The surface of ClpS that this binder covers runs from a strand and its neighbouring loops to one face of a helix, mixing aromatic and aliphatic side chains with charged ones. The target, from Actinomycetota, is the adapter protein of the ATP-dependent Clp protease, and the binder is a helical minibinder of 75 residues.

Target sequence: MFILFSNLNSESETEVENSPVLTEEGDPTASTDEDVPWIVLVWNDPINLMSYVTHVLQKLFGYSTEKATQLMLDVHNKGRAVVSNGSKEKAELDVFRLHEYGLWATMQKDS

Starting binder: DPKFDFKKYYEKVKAASSLRSLYSVLEEMMAAFNEQLNSLGDEDERAALLENYKENKKDFMEDYKKAFKRLAAQQ

Structure prediction before any mutation:
Amino acid sequence: MFILFSNLNSESETEVENSPVLTEEGDPTASTDEDVPWIVLVWNDPINLMSYVTHVLQKLFGYSTEKATQLMLDVHNKGRAVVSNGSKEKAELDVFRLHEYGLWATMQKDS
Amino acid sequence: DPKFDFKKYYEKVKAASSLRSLYSVLEEMMAAFNEQLNSLGDEDERAALLENYKENKKDFMEDYKKAFKRLAAQQ
């Protein structure tokens, strides 16, 4: 059971942050090869507000509000979401930053 | 007032020997918390359990972050 505040406001969704240059279409894609990159997962937490999770994902990863909202909904509805991928060093930094914002995060080699 | 038993998970975090085992502790803890929360039929009891979690999360997360830093350096 998760505490939900359904007051996700999207009135600021239209900010310049949605520029095509900032969007990487293939970023969330998992690889099936043996040398797959590391993935970073954010886990649902009983007390974090949905709007807070969305905000953190935008701040740390530069996602559009639409993308960050989709990831937050996966966290809420599926218990976790892949929020980034890359080298081990990048994943460690991403996990560290997520922890500093009070979000539960893990990293693992993509399988 | 219902309370979640964090002591077991503090011990498991301290004992974790890999990032994988540390992730398993988090997953196990969240599953146990949700099971306990869902077993409570009274809204006031559920609210108390959530407040208990909120009061303890910061301290538990600090220990978890220390374990992550230690294990990431070893991996």

Every structure and binding effect here is computed, not measured. Each step makes one mutation in the baseline, meaning the best binder so far.

## Step 1: Y23F

Problem: Should I expect Y23F to boost binding?

Solution: Yes, a boost is predicted. In the binder's second helix, Tyr23 rests against target Thr106, while phenylalanine reaches Met107 as well. Without its hydroxyl, the ring may suit that greasy neighbour better, although contacts also shift elsewhere. Y23F joins the baseline.

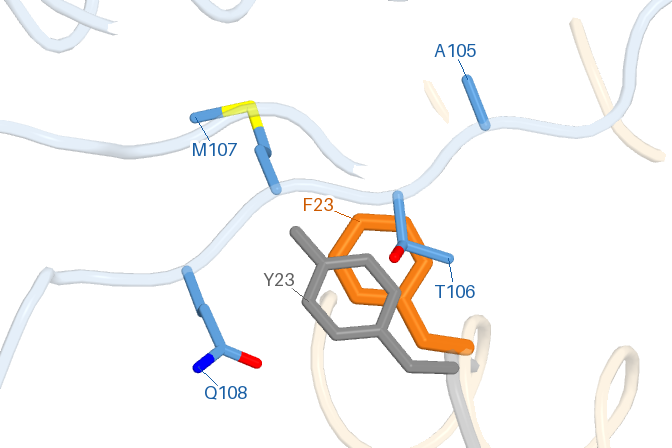
Y23F beside target Thr106 and Met107, with the old side chain gray, the new one orange and target residues blue. Dashes in these pictures mark polar contacts in a single prediction; a bond that most other predictions lack is treated as absent in the text.

## Step 2: L50F

Problem: Is predicted binding worse or better with L50F?

Solution: Much worse. Leu50, in the binder's third helix, lies against target Pro46. With phenylalanine, no reliable binding arrangement emerges, perhaps because the ring is too bulky here. Leu50 stays.

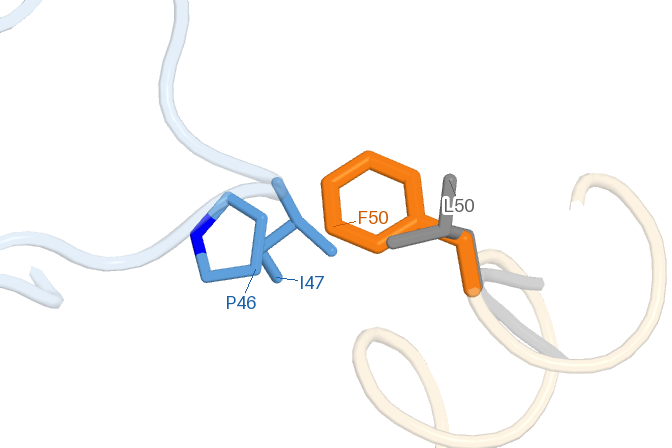
L50F laid onto the earlier pose, near target Pro46 and Ile47.

## Step 3: Y64E

Problem: Is modelled binding preserved, improved or reduced following Y64E?

Solution: Sharply reduced. The third helix's Tyr64 sits against target His99 and Trp104, whereas the glutamate variant cannot be placed with confidence. A small, charged side chain is probably a poor partner for those rings. Tyr64 stays.

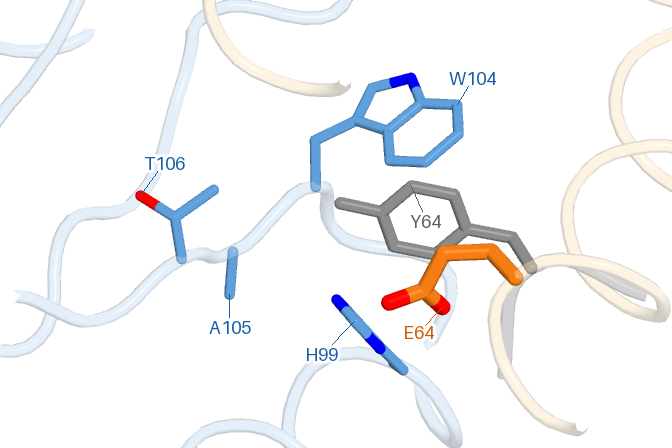
Y64E near target His99 and Trp104.

## Step 4: F6W

Problem: True or false: compared with the baseline, F6W changes predicted binding very little.

Solution: False; it improves. Neither ring at this first-helix position keeps in touch with the target. Elsewhere, binder Met29 picks up target Trp104 and binder Leu50 loosens from target Pro46. The effect may be indirect, and the contacts do not explain it. F6W is carried forward.

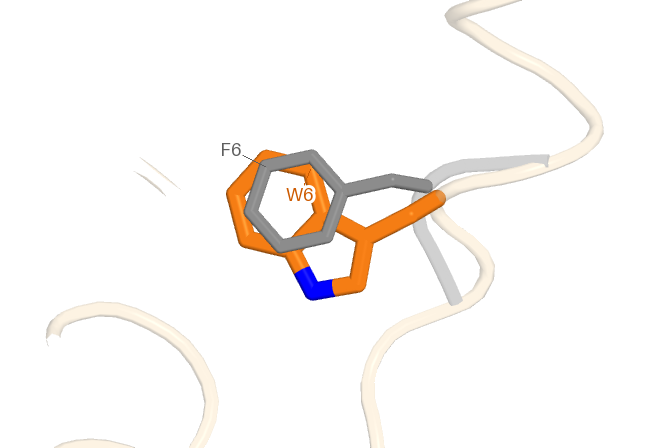
F6W, with no target residue close enough to show.

## Step 5: L26F

Problem: Should I expect L26F to boost binding?

Solution: No, expect about the same. The second helix's Leu26 touches target Trp104. Phenylalanine meets target His99 instead, and the binder sits differently, apparently trading one contact for another. Leu26 stays.

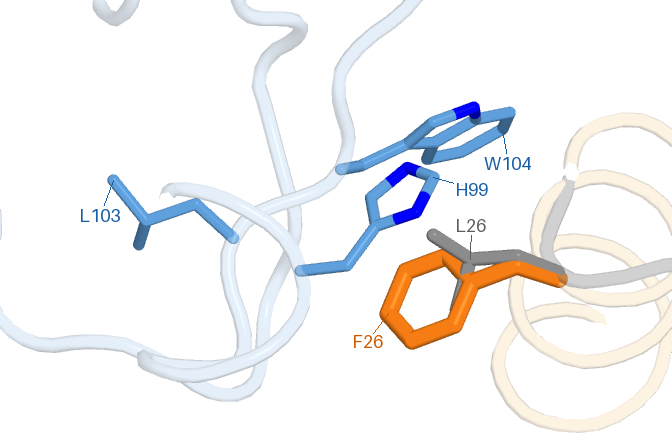
L26F near target His99 and Trp104, with the old binder laid onto the new pose.

## Step 6: M30L

Problem: Is computed binding worse or better with M30L?

Solution: Better. Met30, in the second helix, touches target Pro46, while leucine nestles against target Trp43 and Trp104. Its compact, branched shape seems to fit the tryptophans well, even though binder Met61 loses target His99. M30L joins the baseline.

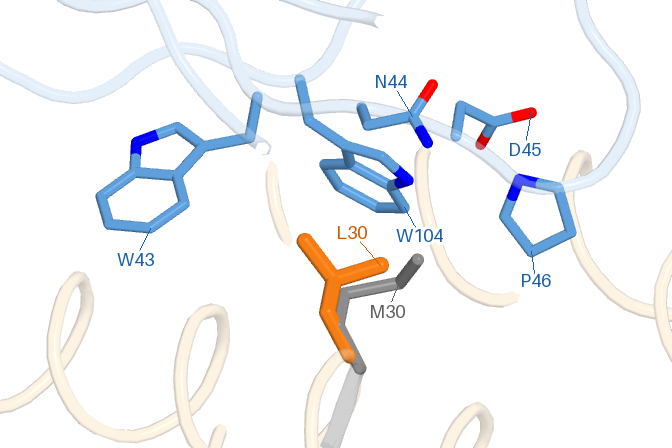
M30L among target Trp43, Pro46 and Trp104.

## Step 7: F68L

Problem: Is predicted binding preserved, improved or reduced following F68L?

Solution: Greatly reduced. Late in the third helix, Phe68 spreads over Glu92, Val95, Phe96 and His99 of the target helix. Leucine keeps only Val95, and binder Gln75 loses its hydrogen bond to target Lys88. Hydrophobicity alone appears insufficient, so Phe68 stays.

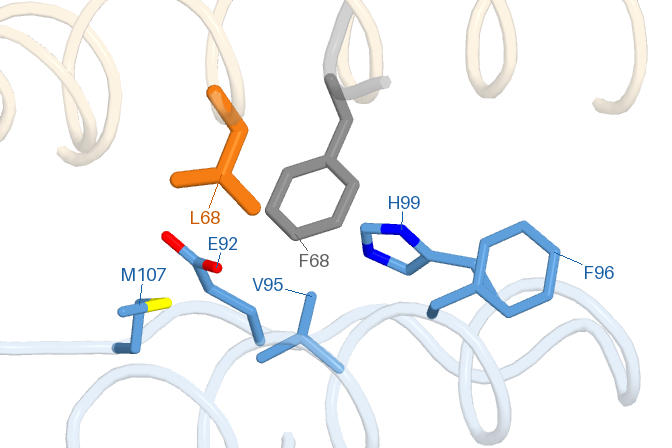
F68L facing target Glu92, Val95, Phe96 and His99.

## Step 8: F68S

Problem: True or false: F68S leaves modelled binding close to the baseline.

Solution: False; it deteriorates badly. Serine holds none of the ring's contacts, and neighbouring Lys69 comes away from target Phe96. A tiny polar side chain presumably leaves this patch uncovered. The mutation is dropped.

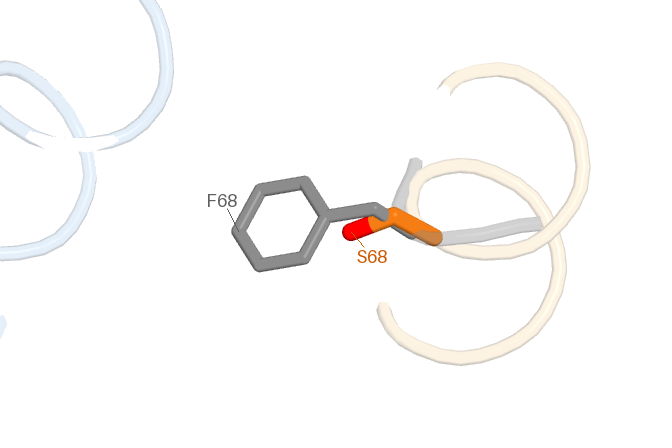
F68S, with the old binder laid onto the new pose and no target residue close enough to show.

## Step 9: L26Y

Problem: Should I expect L26Y to boost binding?

Solution: No, expect a decline. Tyrosine gives up leucine's contact with target Trp104, leans on His99 and hydrogen-bonds to the target backbone at His99 and Leu103. The binder shifts, as it does with phenylalanine. The new bonds may not repay the cost of stripping water from the hydroxyl. Leu26 stays.

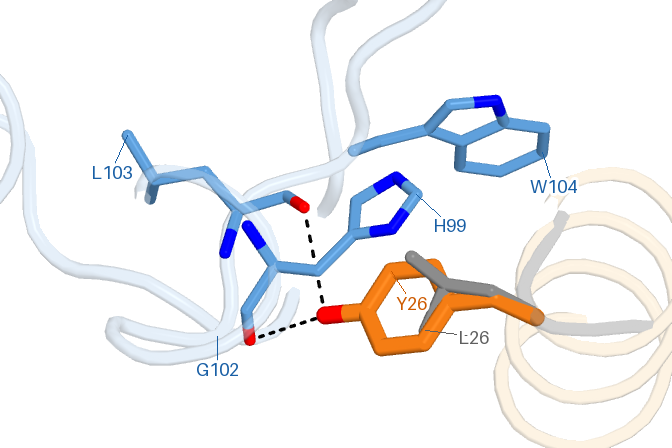
L26Y near target His99, Leu103 and Trp104, with the old binder laid onto the new pose.

## Step 10: K57E

Problem: Is predicted binding worse or better with K57E?

Solution: Worse. From the third helix, Lys57 forms a salt bridge with target Asp45, hydrogen-bonds to Asn48 and the Gly102 backbone, and lies along Ile47 and Trp104. Glutamate loses these and puts a negative charge beside Asp45, which also loses its hydrogen bond to binder Tyr53. Repulsion likely contributes, and a new bond from binder Tyr64 to the target Ala105 backbone does not compensate. Lys57 stays.

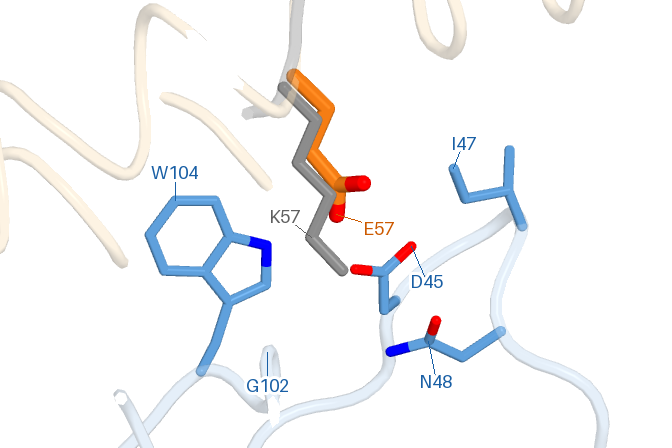
K57E near target Asp45, Ile47, Asn48, Gly102 and Trp104.

## Step 11: Y53H

Problem: Is computed binding preserved, improved or reduced following Y53H?

Solution: Heavily reduced. Tyr53, in the third helix, hydrogen-bonds to target Asp45 and Trp104 while covering the loop from Asp45 to Ile47. Histidine retains only the Asp45 bond and the Ile47 contact, probably being too short to span the site. Tyr53 stays.

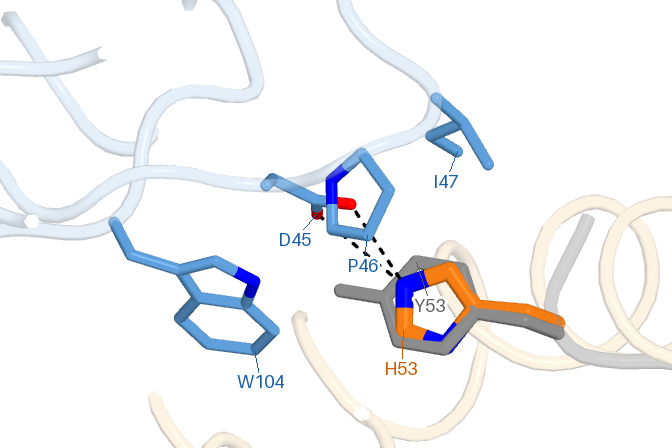
Y53H beside target Asp45, Pro46, Ile47 and Trp104.

## Step 12: M61K

Problem: True or false: M61K makes little difference to predicted binding.

Solution: False; it falls steeply. The third helix's Met61 rests on target Gly102 and Trp104. Lysine keeps both and adds a hydrogen bond to the target His99 backbone, though binder Gln75 loses its bond to target Lys88. The contacts hardly explain so large a drop; burying a charge may be the cost. Met61 stays.

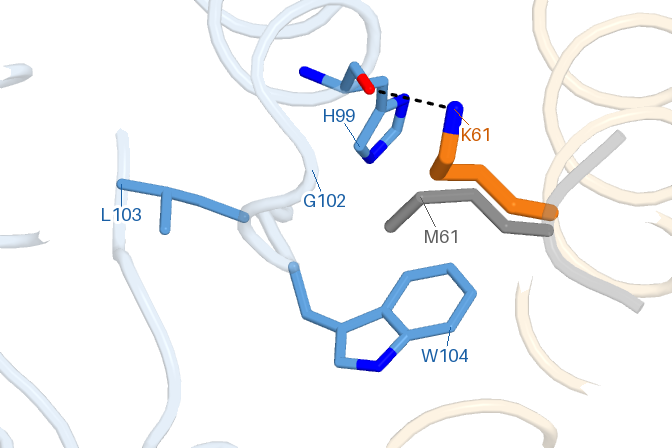
M61K near target His99, Gly102 and Trp104.

## Step 13: Y9F

Problem: Should I expect Y9F to boost binding?

Solution: No, expect essentially no change. Neither side chain at this first-helix position makes lasting contact with the target, so the hydroxyl seems unimportant to the interface. Tyr9 stays.

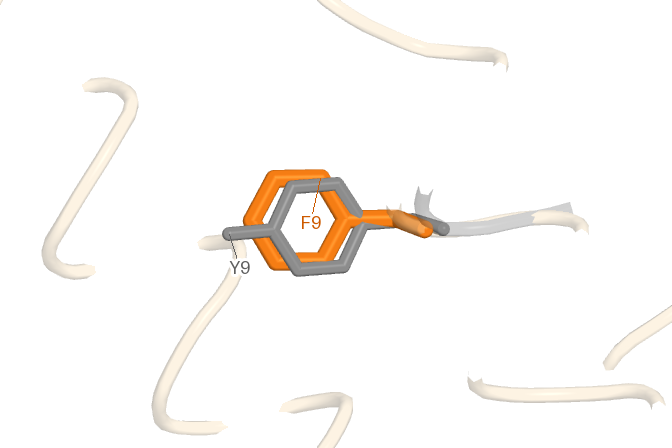
Y9F, with no target residue close enough to show.

## Step 14: F68K

Problem: Is modelled binding worse or better with F68K?

Solution: Far worse. Lysine only grazes target Val95, and binder Lys69 loses target Phe96. Like leucine and serine, it seems unable to replace a broad, flat ring. The baseline is unchanged.

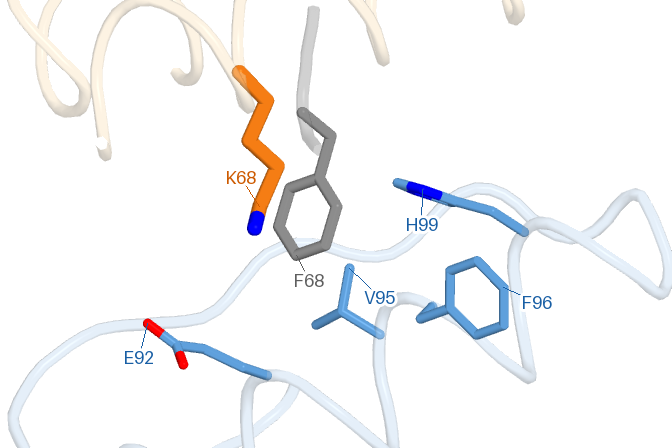
F68K facing target Glu92, Val95, Phe96 and His99.

## Step 15: A72H

Problem: Is predicted binding preserved, improved or reduced following A72H?

Solution: Reduced. Near the end of the third helix, Ala72 just brushes target Glu92. Histidine hydrogen-bonds to it and also touches target Lys88 and Met107. However, binder Phe68 loses Glu92 and binder Gln75 loses its bond to Lys88, suggesting that the larger residue displaces its neighbours. Ala72 stays.

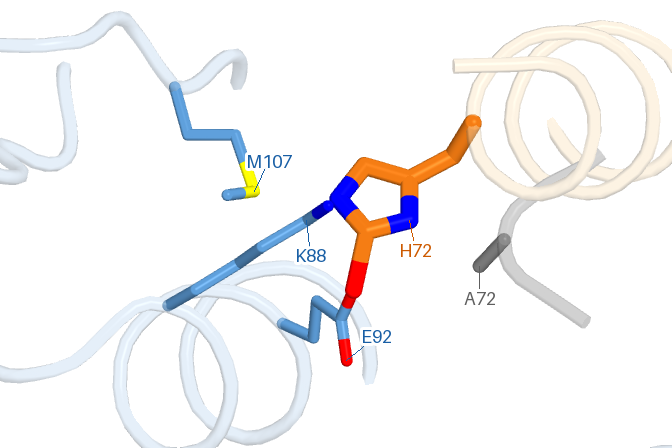
A72H among target Lys88, Glu92 and Met107.

## Step 16: F68Y

Problem: True or false: compared with the baseline, F68Y changes computed binding very little.

Solution: True. Tyrosine keeps target Val95 and His99, loses Phe96, and swaps packing on Glu92 for a hydrogen bond to its backbone. Binder Met61 also regains target His99. Set beside the other mutations here, this suggests that the aromatic ring is what matters. With no clear gain, Phe68 stays.

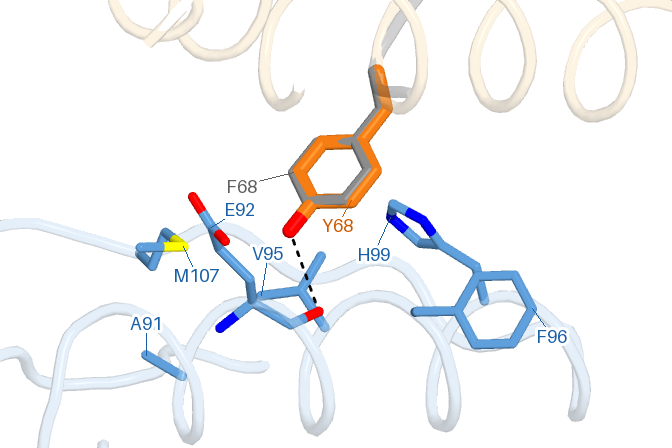
F68Y near target Glu92, Val95, Phe96 and His99, with the old binder laid onto the new pose.

## Step 17: F60Y

Problem: Should I expect F60Y to boost binding?

Solution: No, expect a similar result. Both rings at this third-helix position lie against target Trp104, although binder Lys57 slips off it in the variant. The hydroxyl appears tolerated but finds no partner on the target. Phe60 stays.

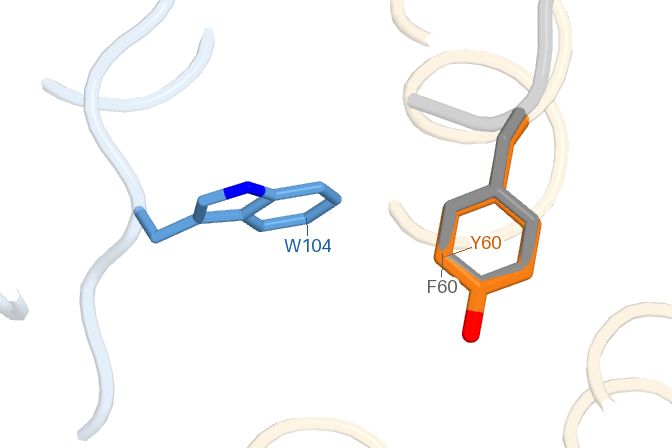
F60Y beside target Trp104.

## Step 18: L30F

Problem: Is predicted binding worse or better with L30F?

Solution: Worse. Phenylalanine keeps target Trp104 but exchanges Trp43 for Pro46, the residue that methionine touches. Binder Leu26 picks up Trp43, while binder Met29 loses Trp104. Leucine's shape seems to matter more here than extra bulk, so Leu30 stays.

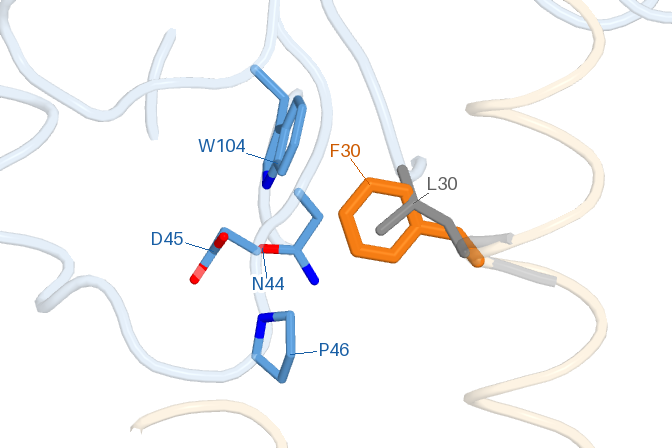
L30F near target Pro46 and Trp104, with the old binder laid onto the new pose.

## Step 19: L50I

Problem: Is modelled binding preserved, improved or reduced following L50I?

Solution: Roughly preserved. Leu50 now only skims target Pro46 and Ile47, and isoleucine skims just Ile47. Binder Gln75 loses its bond to target Lys88 at little apparent cost. Unlike phenylalanine, a side chain of leucine's size seems to fit. Leu50 stays.

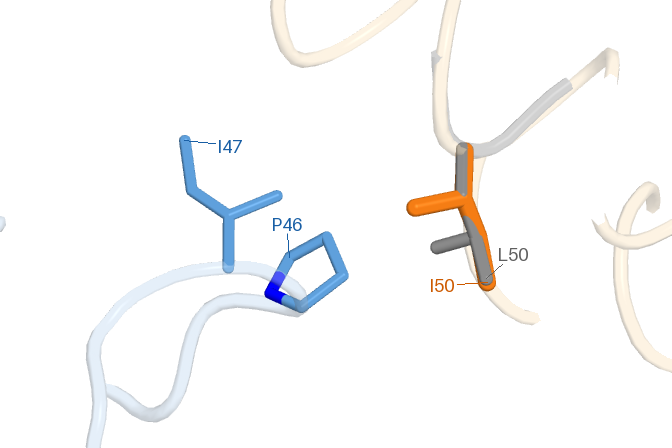
L50I near target Pro46 and Ile47.

## What this target wants

The best design carries F6W+Y23F+M30L. It is predicted to bind far better than the starting binder, with a confidently modelled interface.

Final binder: DPKFDWKKYYEKVKAASSLRSLFSVLEEMLAAFNEQLNSLGDEDERAALLENYKENKKDFMEDYKKAFKRLAAQQ

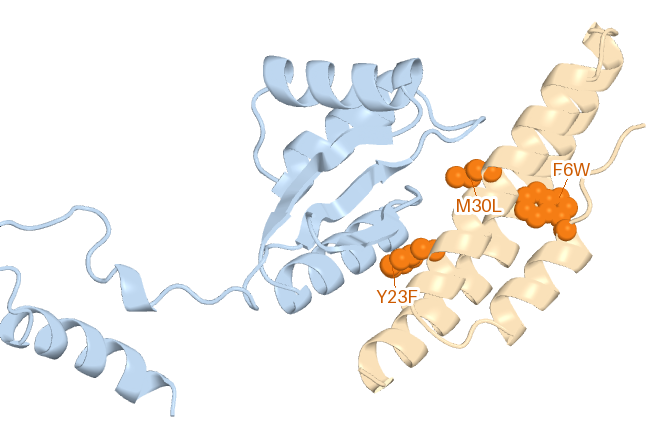
The final complex, with the target pale blue, the binder pale orange and the side chains that differ from the start as orange spheres.

The predictions favor a largely hydrophobic collar around target Trp104, formed by binder Leu26, Met29, Leu30, Phe60, Met61 and Tyr64. Leucine does best of the residues tried at 30, where it also reaches target Trp43. Phenylalanine is preferred to tyrosine at 23, beside target Thr106 and Met107.

At the target's Asp45 loop, the predictions favor binder Tyr53 for its reach and hydrogen bonds, and Lys57 for its positive charge. On the target helix, they call for an aromatic ring at binder position 68, either phenylalanine or tyrosine. Away from the interface, tryptophan at 6 helps for reasons that remain unclear.

The changes they disfavor are a charge at 61 or 64, a negative charge at 57, a shorter ring at 53 and a non-aromatic residue at 68. They also count against phenylalanine at 30 or 50, tyrosine at 26 and histidine at 72. As those last two show, an extra hydrogen bond is no guarantee of better predicted binding.